# Design review: a nanobody against a Bacillaceae histidine kinase

Target, a Bacillaceae histidine kinase or one domain of it: MSTFHQQAAEFKPTLQVVFESKLDEFRMLGFDTVSEDDLWECLVKTIWRKKEDEPRLFQLVEDILSLTVNDYMNYIRIEAFKSPAWQFGESV

Starting nanobody: QLQLVESGGGLVQAGGSLRLSCTASGSFPLMGWFRQGPGKEREFVAKILWLFEDTYYVDSVKGRFTISRDNAKNTLYLQMNSLKSEDTAVYYCAARKGVFTSSPYWGKGTRVTVSS

Computed backbone of the complex, before any changes:
Amino acid sequence: MSTFHQQAAEFKPTLQVVFESKLDEFRMLGFDTVSEDDLWECLVKTIWRKKEDEPRLFQLVEDILSLTVNDYMNYIRIEAFKSPAWQFGESV
Amino acid sequence: QLQLVESGGGLVQAGGSLRLSCTASGSFPLMGWFRQGPGKEREFVAKILWLFEDTYYVDSVKGRFTISRDNAKNTLYLQMNSLKSEDTAVYYCAARKGVFTSSPYWGKGTRVTVSS
């Protein structure tokens, strides 16, 4: 059975332009190292984590466009405190 | 290619001060300092978030070390005061742009030796 984010992945070609726009926004705010894959993982681990319904394209577009630099930084803050593994490049 | 280059290491007497720098090729959401002493594993020293400058330190350096950054220069600093012989180590700059999608980026390290 496919999860919400697995089904959402089928929209990735269509979402590419939306992600490019979001990444441009991040870059203009001085945040220029983040990739589409980084944003995707943030969405999966946060906004999409508990979703169980089928994704619709406009929903995915809204979720991507609503993600702010502050939201991403908060995600990083939370994850950085959970695991010293970031410190050694391992999941342990 | 994303790169980190440290500088500012050297020999200093106990009680002295030293300032390390790390120049990054881009703005990373999370940067920090790690160190590896003789015969020891690499250990966390300090980290700072890019946007809000939230800072965190290992207990052994609190009150003595200060991490900061200059966003315009993509440069991370570690001000080390009241140095002790146990602070002798190779100090590494580290950065992350994500948590699960990539490993940390590491600099080559800069050596700090604290003589008694």

The site includes the target's Gly30 to Ser35 loop, an acidic helical patch around Asp38 and Glu41, a helical face from Val69 to Phe81, and a tail carrying Trp86 and Phe88. The nanobody meets it with its binding loops, CDR1 to CDR3, and part of its framework. Residues are numbered sequentially along each chain, not by an antibody scheme.

All structures and binding changes here are computed predictions, not experimental observations. Each candidate makes one swap in the current lead, the best design so far, and is compared with it.

## The binding loops and their flanks

S27D changes a CDR1 serine that hydrogen bonds to the backbone of target Gly30, while its own backbone bonds to target Asp32 and Thr33. The candidate is predicted to bind far more weakly and has no reliable bound pose. A likely cause is the new negative charge beside target Asp32.

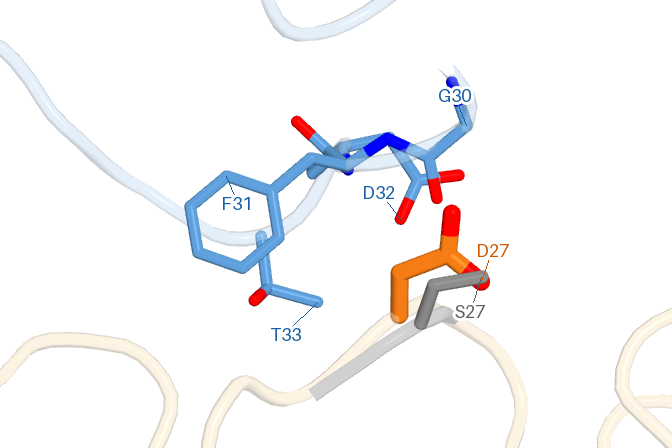
S27D laid onto the earlier pose near target Gly30, Asp32 and Thr33, with the old side chain gray, the new one orange and target residues blue. These views use one predicted model apiece and draw its polar contacts as dashes; a bond that most other predictions lack is treated as absent in the text.

F100I replaces a CDR3 ring that rests against target Lys45 and Glu79. Predicted binding is essentially unchanged, and the current lead stays. Isoleucine keeps the Lys45 contact but not the Glu79 one, and a hydrogen bond to target Asp38 passes from binder Thr101 to Ser102. The aromatic ring appears dispensable in this setting.

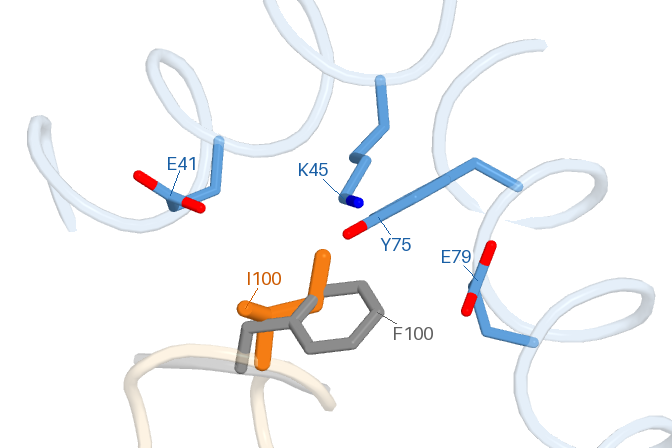
F100I with target Glu41, Lys45, Tyr75 and Glu79.

In CDR2, L49F swaps a leucine lying against target Met73 and Arg77. This candidate is predicted to bind more tightly and becomes the current lead. Phe49 contacts target Ile76, Arg77 and Ala80, while binder Val99 gains target Tyr75 and binder Phe100 gains target Glu41. The larger, flat side chain probably covers the helical face better.

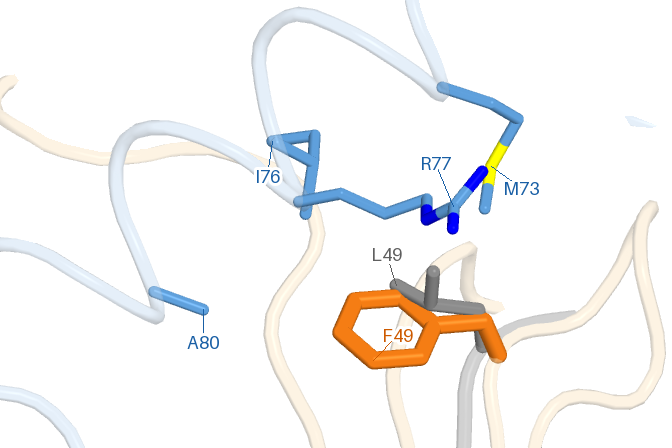
L49F with target Met73, Ile76, Arg77 and Ala80.

V99L lengthens a CDR3 side chain that touches target Tyr75 and Glu79. The swap is expected to reduce affinity and is dropped. Leu99 meets target Ile76 and Glu79 and makes a backbone hydrogen bond to Glu41, while binder Arg96 leaves target Trp86 and bonds to the Gln87 backbone. This rearrangement may cost more than the new contacts return.

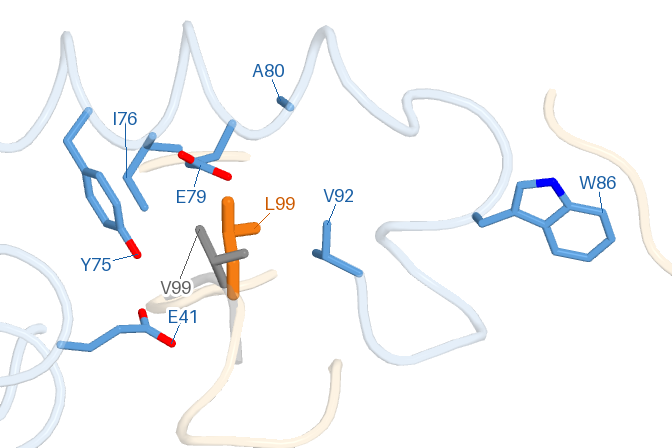
V99L with target Glu41, Tyr75, Ile76, Glu79 and Trp86.

K47V alters a lysine on the strand leading into CDR2, which in the current lead only grazes target Ala80. Predicted binding is weaker, so lysine stays. Valine contacts target Trp86, but binder Phe49 loses target Ile76. That loss may contribute, though the contacts offer no clear explanation.

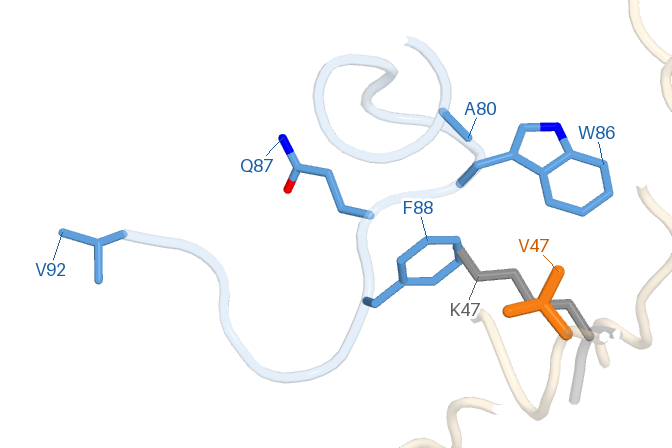
K47V with target Ala80, Trp86 and Phe88.

## CDR3, CDR1 and the acidic edge

G98Y puts a large ring on a CDR3 glycine that lightly brushes target Asp38, Tyr72, Ile76 and Trp86. The candidate is predicted to bind far more weakly and cannot be placed on the target with confidence. There is probably too little room for tyrosine, and the loop may also need glycine's backbone freedom.

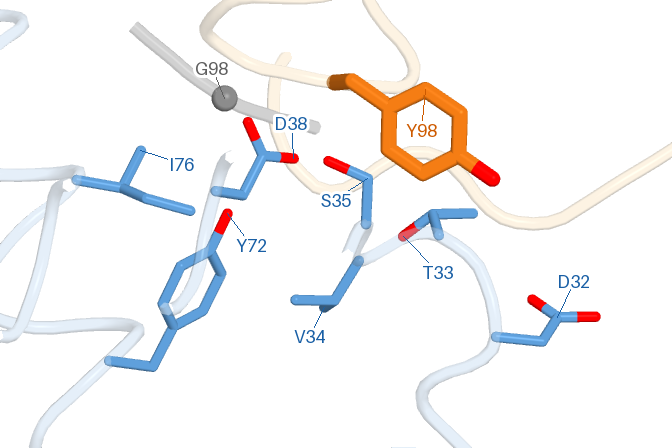
G98Y with target Thr33, Asp38, Tyr72 and Ile76.

S27N places an amide where serine bonds to the target's Gly30 backbone and, through its main chain, to Asp32 and Thr33. Expected affinity is about the same, and serine is retained. Asparagine reproduces those bonds, and binder Lys97 adds one to target Ser35. Since asparagine and aspartate are similar in size, the S27D penalty more likely reflects charge or a missing hydrogen bond donor than bulk.

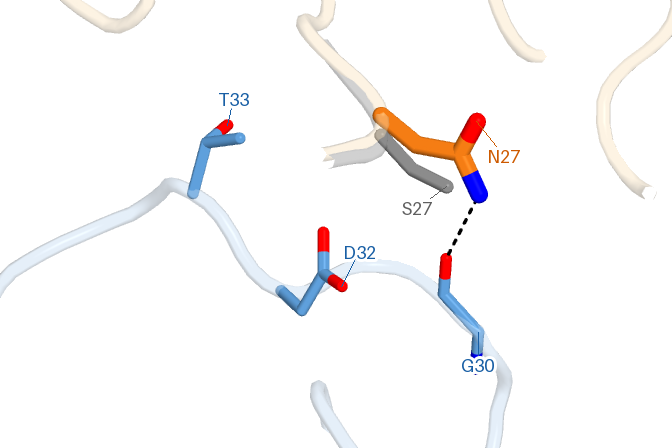
S27N with target Gly30, Asp32 and Thr33.

K97E reverses the charge of a CDR3 lysine that lies against target Thr33, forms a salt bridge with Asp38 and bonds through its backbone to Tyr72. Predicted binding is far weaker, and no dependable pose emerges. Glutamate presumably turns the attraction to Asp38 into repulsion.

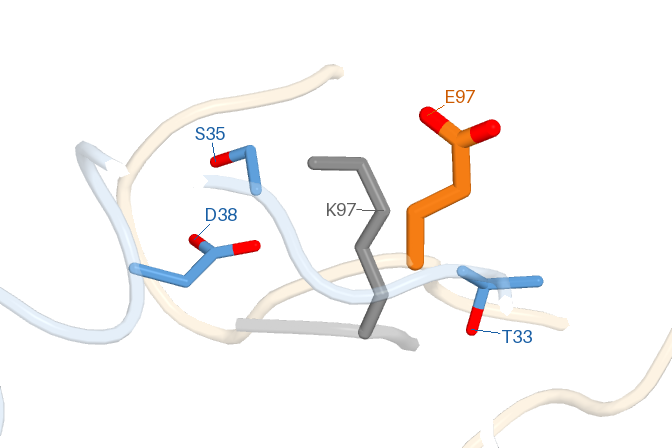
K97E with target Thr33, Ser35 and Asp38.

K97T gives the same position, facing target Thr33 and Asp38, a short neutral side chain. It is expected to reduce affinity, and lysine stays. Threonine preserves the contacts with target Thr33 and Tyr72 but offers Asp38 a hydrogen bond in place of the salt bridge. The milder penalty suggests that a neutral donor does part of lysine's job.

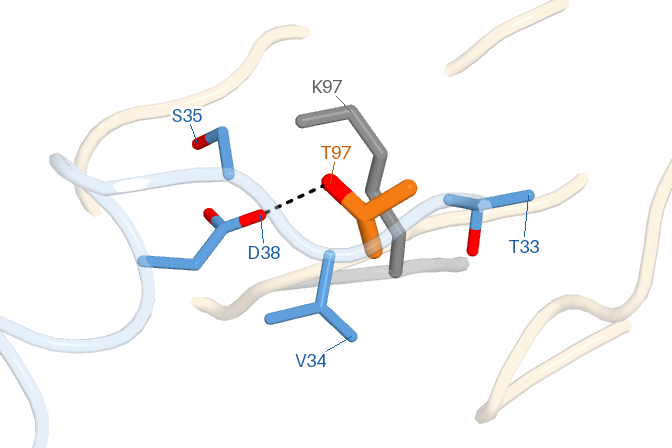
K97T with target Thr33, Val34, Ser35 and Asp38.

Near the end of CDR3, P104L replaces a proline that sits against target Phe88 in the current lead. The candidate is predicted to bind more weakly and is set aside. Leucine only skims target Trp86, and binder Phe100 and Thr101 lose their backbone bonds to target Glu41, although binder Ser103 gains a bond to target Asp38. Proline's rigidity may help hold the loop in shape.

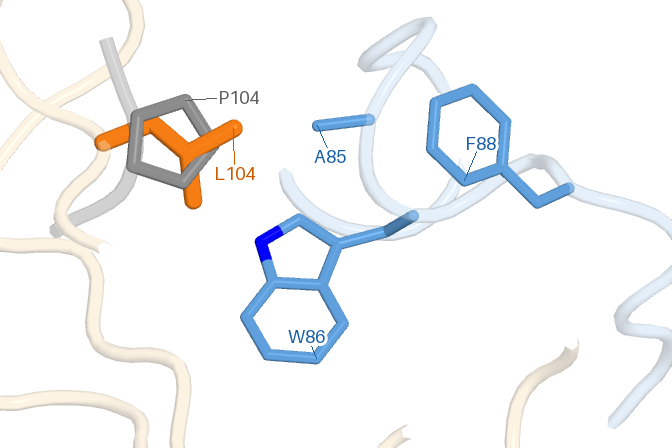
P104L with target Ala85, Trp86 and Phe88.

## CDR2 and CDR3 along the target helices

F49W enlarges the CDR2 ring that covers target Ile76, Arg77 and Ala80. Predicted binding is far weaker, and the bound arrangement is uncertain. Tryptophan is probably too large or awkwardly shaped for a space that accepts phenylalanine.

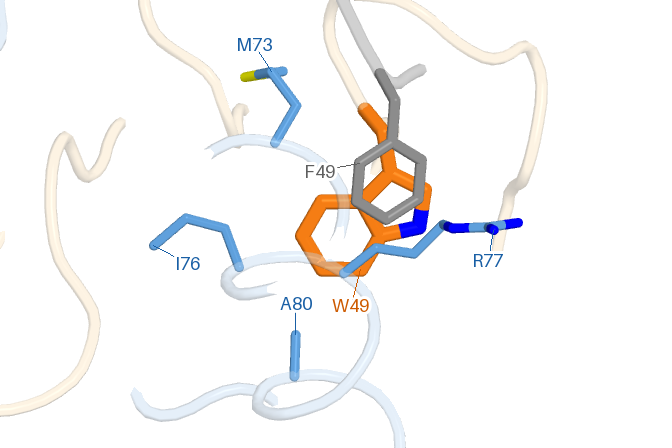
F49W with target Met73, Ile76, Arg77 and Ala80.

W50V shrinks the neighboring CDR2 residue, which leans on target Gly30 and Phe31. The swap is expected to enhance affinity and joins L49F in the current lead. Valine keeps the Phe31 contact, and binder Leu51 now reaches that ring too. Removing bulk may let the loop settle more closely around it.

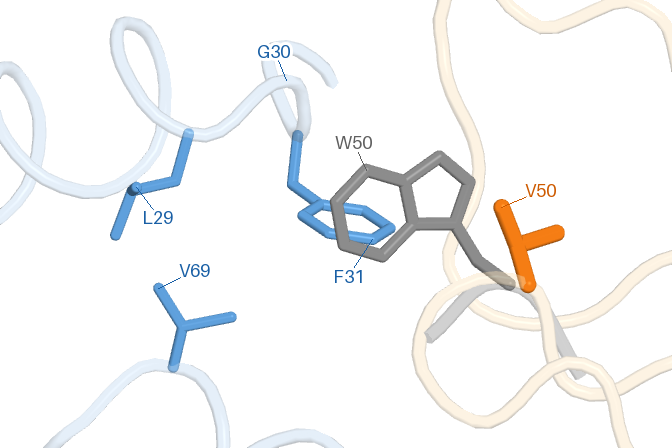
W50V with target Gly30, Phe31 and Val69.

K97E is now tried with Val50 in place, where the lysine still touches target Thr33 and pairs with Asp38. The candidate is again predicted to bind far more weakly, with no trustworthy pose. The apparent charge conflict persists despite the change in CDR2.

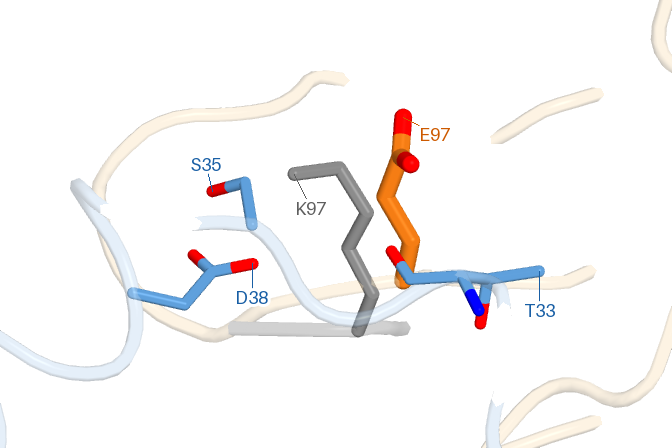
K97E in the Val50 background, with target Thr33, Ser35 and Asp38.

F52Y adds a hydroxyl to a CDR2 ring lying across target Met73, Asn74 and Arg77. It is expected to reduce affinity sharply and is not kept. Tyrosine hydrogen bonds to target Asn70 and still touches Met73, but loses Asn74 and Arg77. Accommodating the hydroxyl may pull the ring out of its seat, a cost the new bond does not seem to repay.

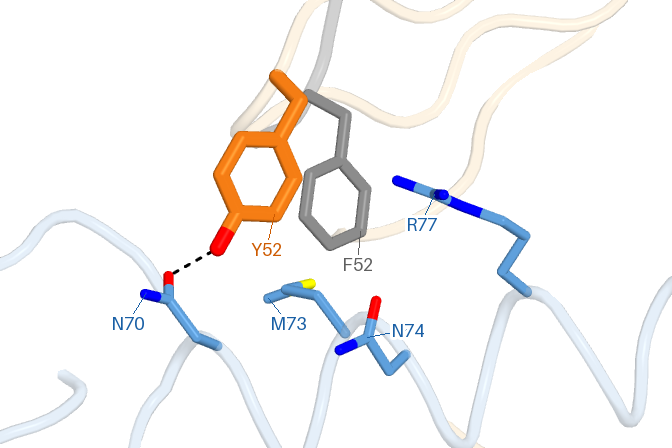
F52Y with target Asn70, Met73, Asn74 and Arg77.

G98Y returns on the current lead, whose glycine makes only glancing contact with target Asp38, Tyr72 and Ile76. Predicted binding is once more far weaker, and the complex cannot be modelled reliably. Sparse contacts at a glycine need not mean spare room.

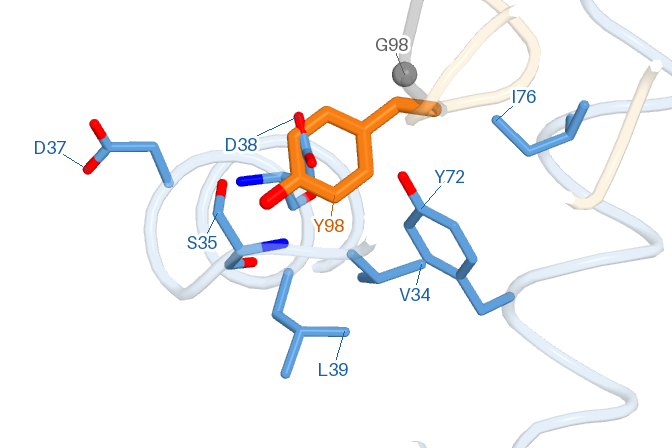
G98Y laid onto the earlier pose, with target Asp38, Tyr72 and Ile76.

F49A removes the CDR2 ring, which at this point touches target Arg77, Ala80 and Phe81. The candidate is predicted to bind much more weakly, so Phe49 stays. Alanine retains only Arg77, while binder Val50 loses target Phe31 and binder Leu51 loses target Val69. The series suggests a size optimum: alanine and leucine underfill the space, and tryptophan overfills it.

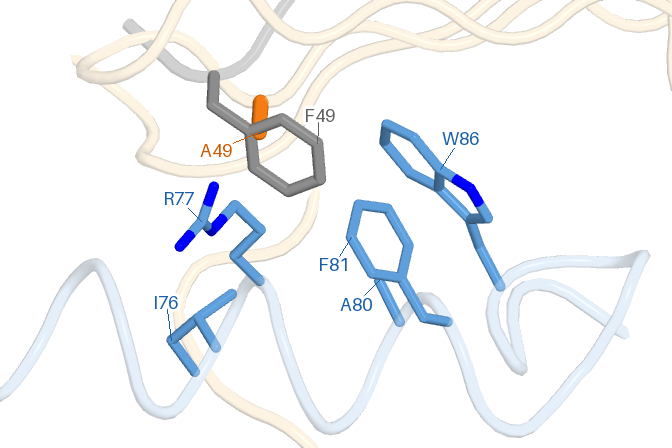
F49A with target Ile76, Arg77, Ala80 and Phe81.

## Around target Trp86 and Thr33

At the base of CDR3, R96E reverses the charge of an arginine that rests on target Trp86 and bonds to the Ala85 backbone. Predicted binding is stronger, and this candidate becomes the current lead. Glutamate keeps the Trp86 contact. Binder Phe34 trades target Gln87 for Ala85, binder Phe44 reaches target Gly89, and binder Lys47 bonds to the target's Trp86 backbone, though binder Val99 loses target Tyr75 and Glu79. The benefit may be indirect, with the target's tail fitting better against the framework.

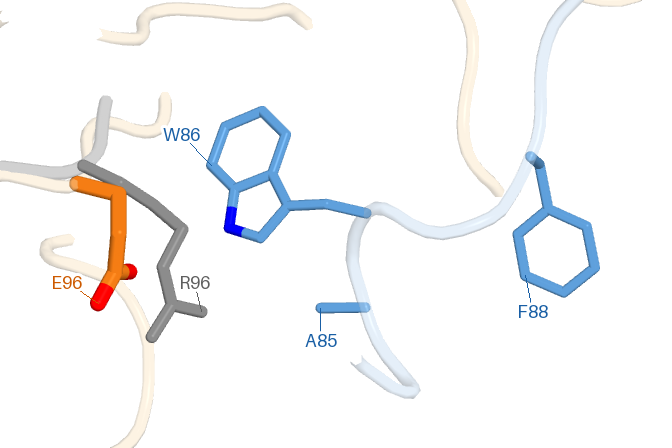
R96E with target Ala85, Trp86 and Phe88.

P29V replaces a CDR1 proline nestled among target Phe31, Met73 and Ile76. The swap is expected to reduce affinity greatly and is dropped. Valine misses Met73, binder Phe28 loses target Thr33, and binder Leu30 loses target Ile76. Losses on both sides suggest that proline shapes the loop as well as filling a hydrophobic spot.

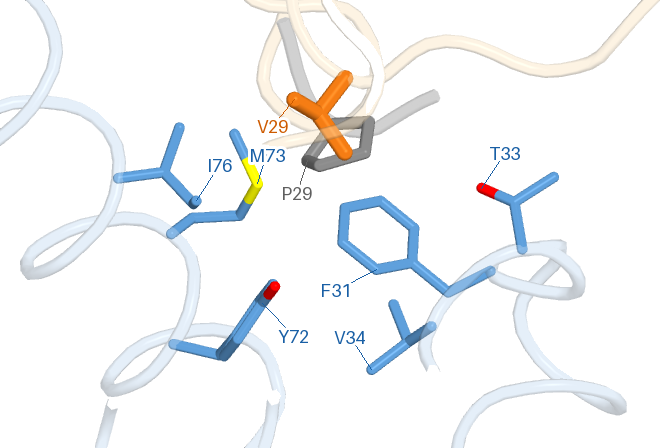
P29V with target Phe31, Thr33, Met73 and Ile76.

K97Y substitutes an aromatic ring for the lysine that contacts target Thr33, Asp38 and Tyr72. The candidate is predicted to bind far more weakly, and the current lead stands. Tyrosine maintains the Thr33 and Tyr72 contacts but forms no bond to Asp38, and binder Leu30 loses target Ile76. Leaving Asp38 without this partner while adding bulk may explain why the penalty exceeds threonine's.

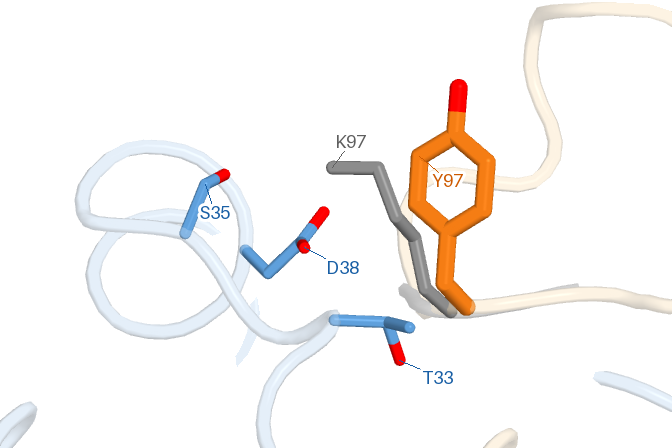
K97Y with target Thr33, Ser35 and Asp38.

## The interface as a whole

The best design of the series carries L49F/W50V/R96E and is predicted to bind far more tightly than the start, with a confidently modelled interface.

Its sequence: QLQLVESGGGLVQAGGSLRLSCTASGSFPLMGWFRQGPGKEREFVAKIFVLFEDTYYVDSVKGRFTISRDNAKNTLYLQMNSLKSEDTAVYYCAAEKGVFTSSPYWGKGTRVTVSS

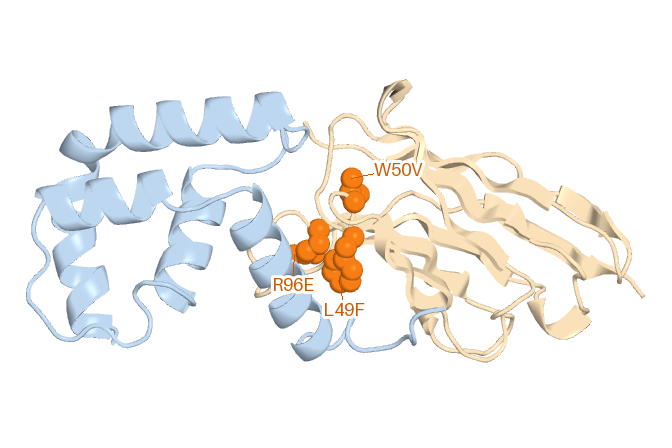
The whole final complex, with the target pale blue, the binder pale orange and the L49F/W50V/R96E side chains as orange spheres.

On the target's helical face, the predictions favor hydrophobic side chains of closely matched size. Binder Phe49 spans target Met73, Ile76, Arg77, Ala80 and Phe81, and is preferred to leucine, alanine and tryptophan. Binder position 52 favors phenylalanine over tyrosine, and position 50 favors valine over tryptophan. Binder Asp54 pairs with target Arg77, though no swap tests that bridge.

At the acidic edge, the predictions favor a positive partner for target Asp38, supplied by binder Lys97. Binder position 27 accepts a small neutral donor, either serine or asparagine. Charge preferences are local: glutamate is strongly disfavored at binder position 97 yet preferred to arginine at 96, where it joins binder Leu30, Phe34 and Lys47 around target Trp86.

Elsewhere in the binder, the predictions favor keeping Pro29, Gly98 and Pro104, which probably set loop shape, along with Lys47 and Val99, while position 100 tolerates isoleucine in the starting design. They argue against an acid at 27 or 97, tyrosine at 52, 97 or 98, and a side chain at 49 that is either much smaller than phenylalanine or bulkier than it.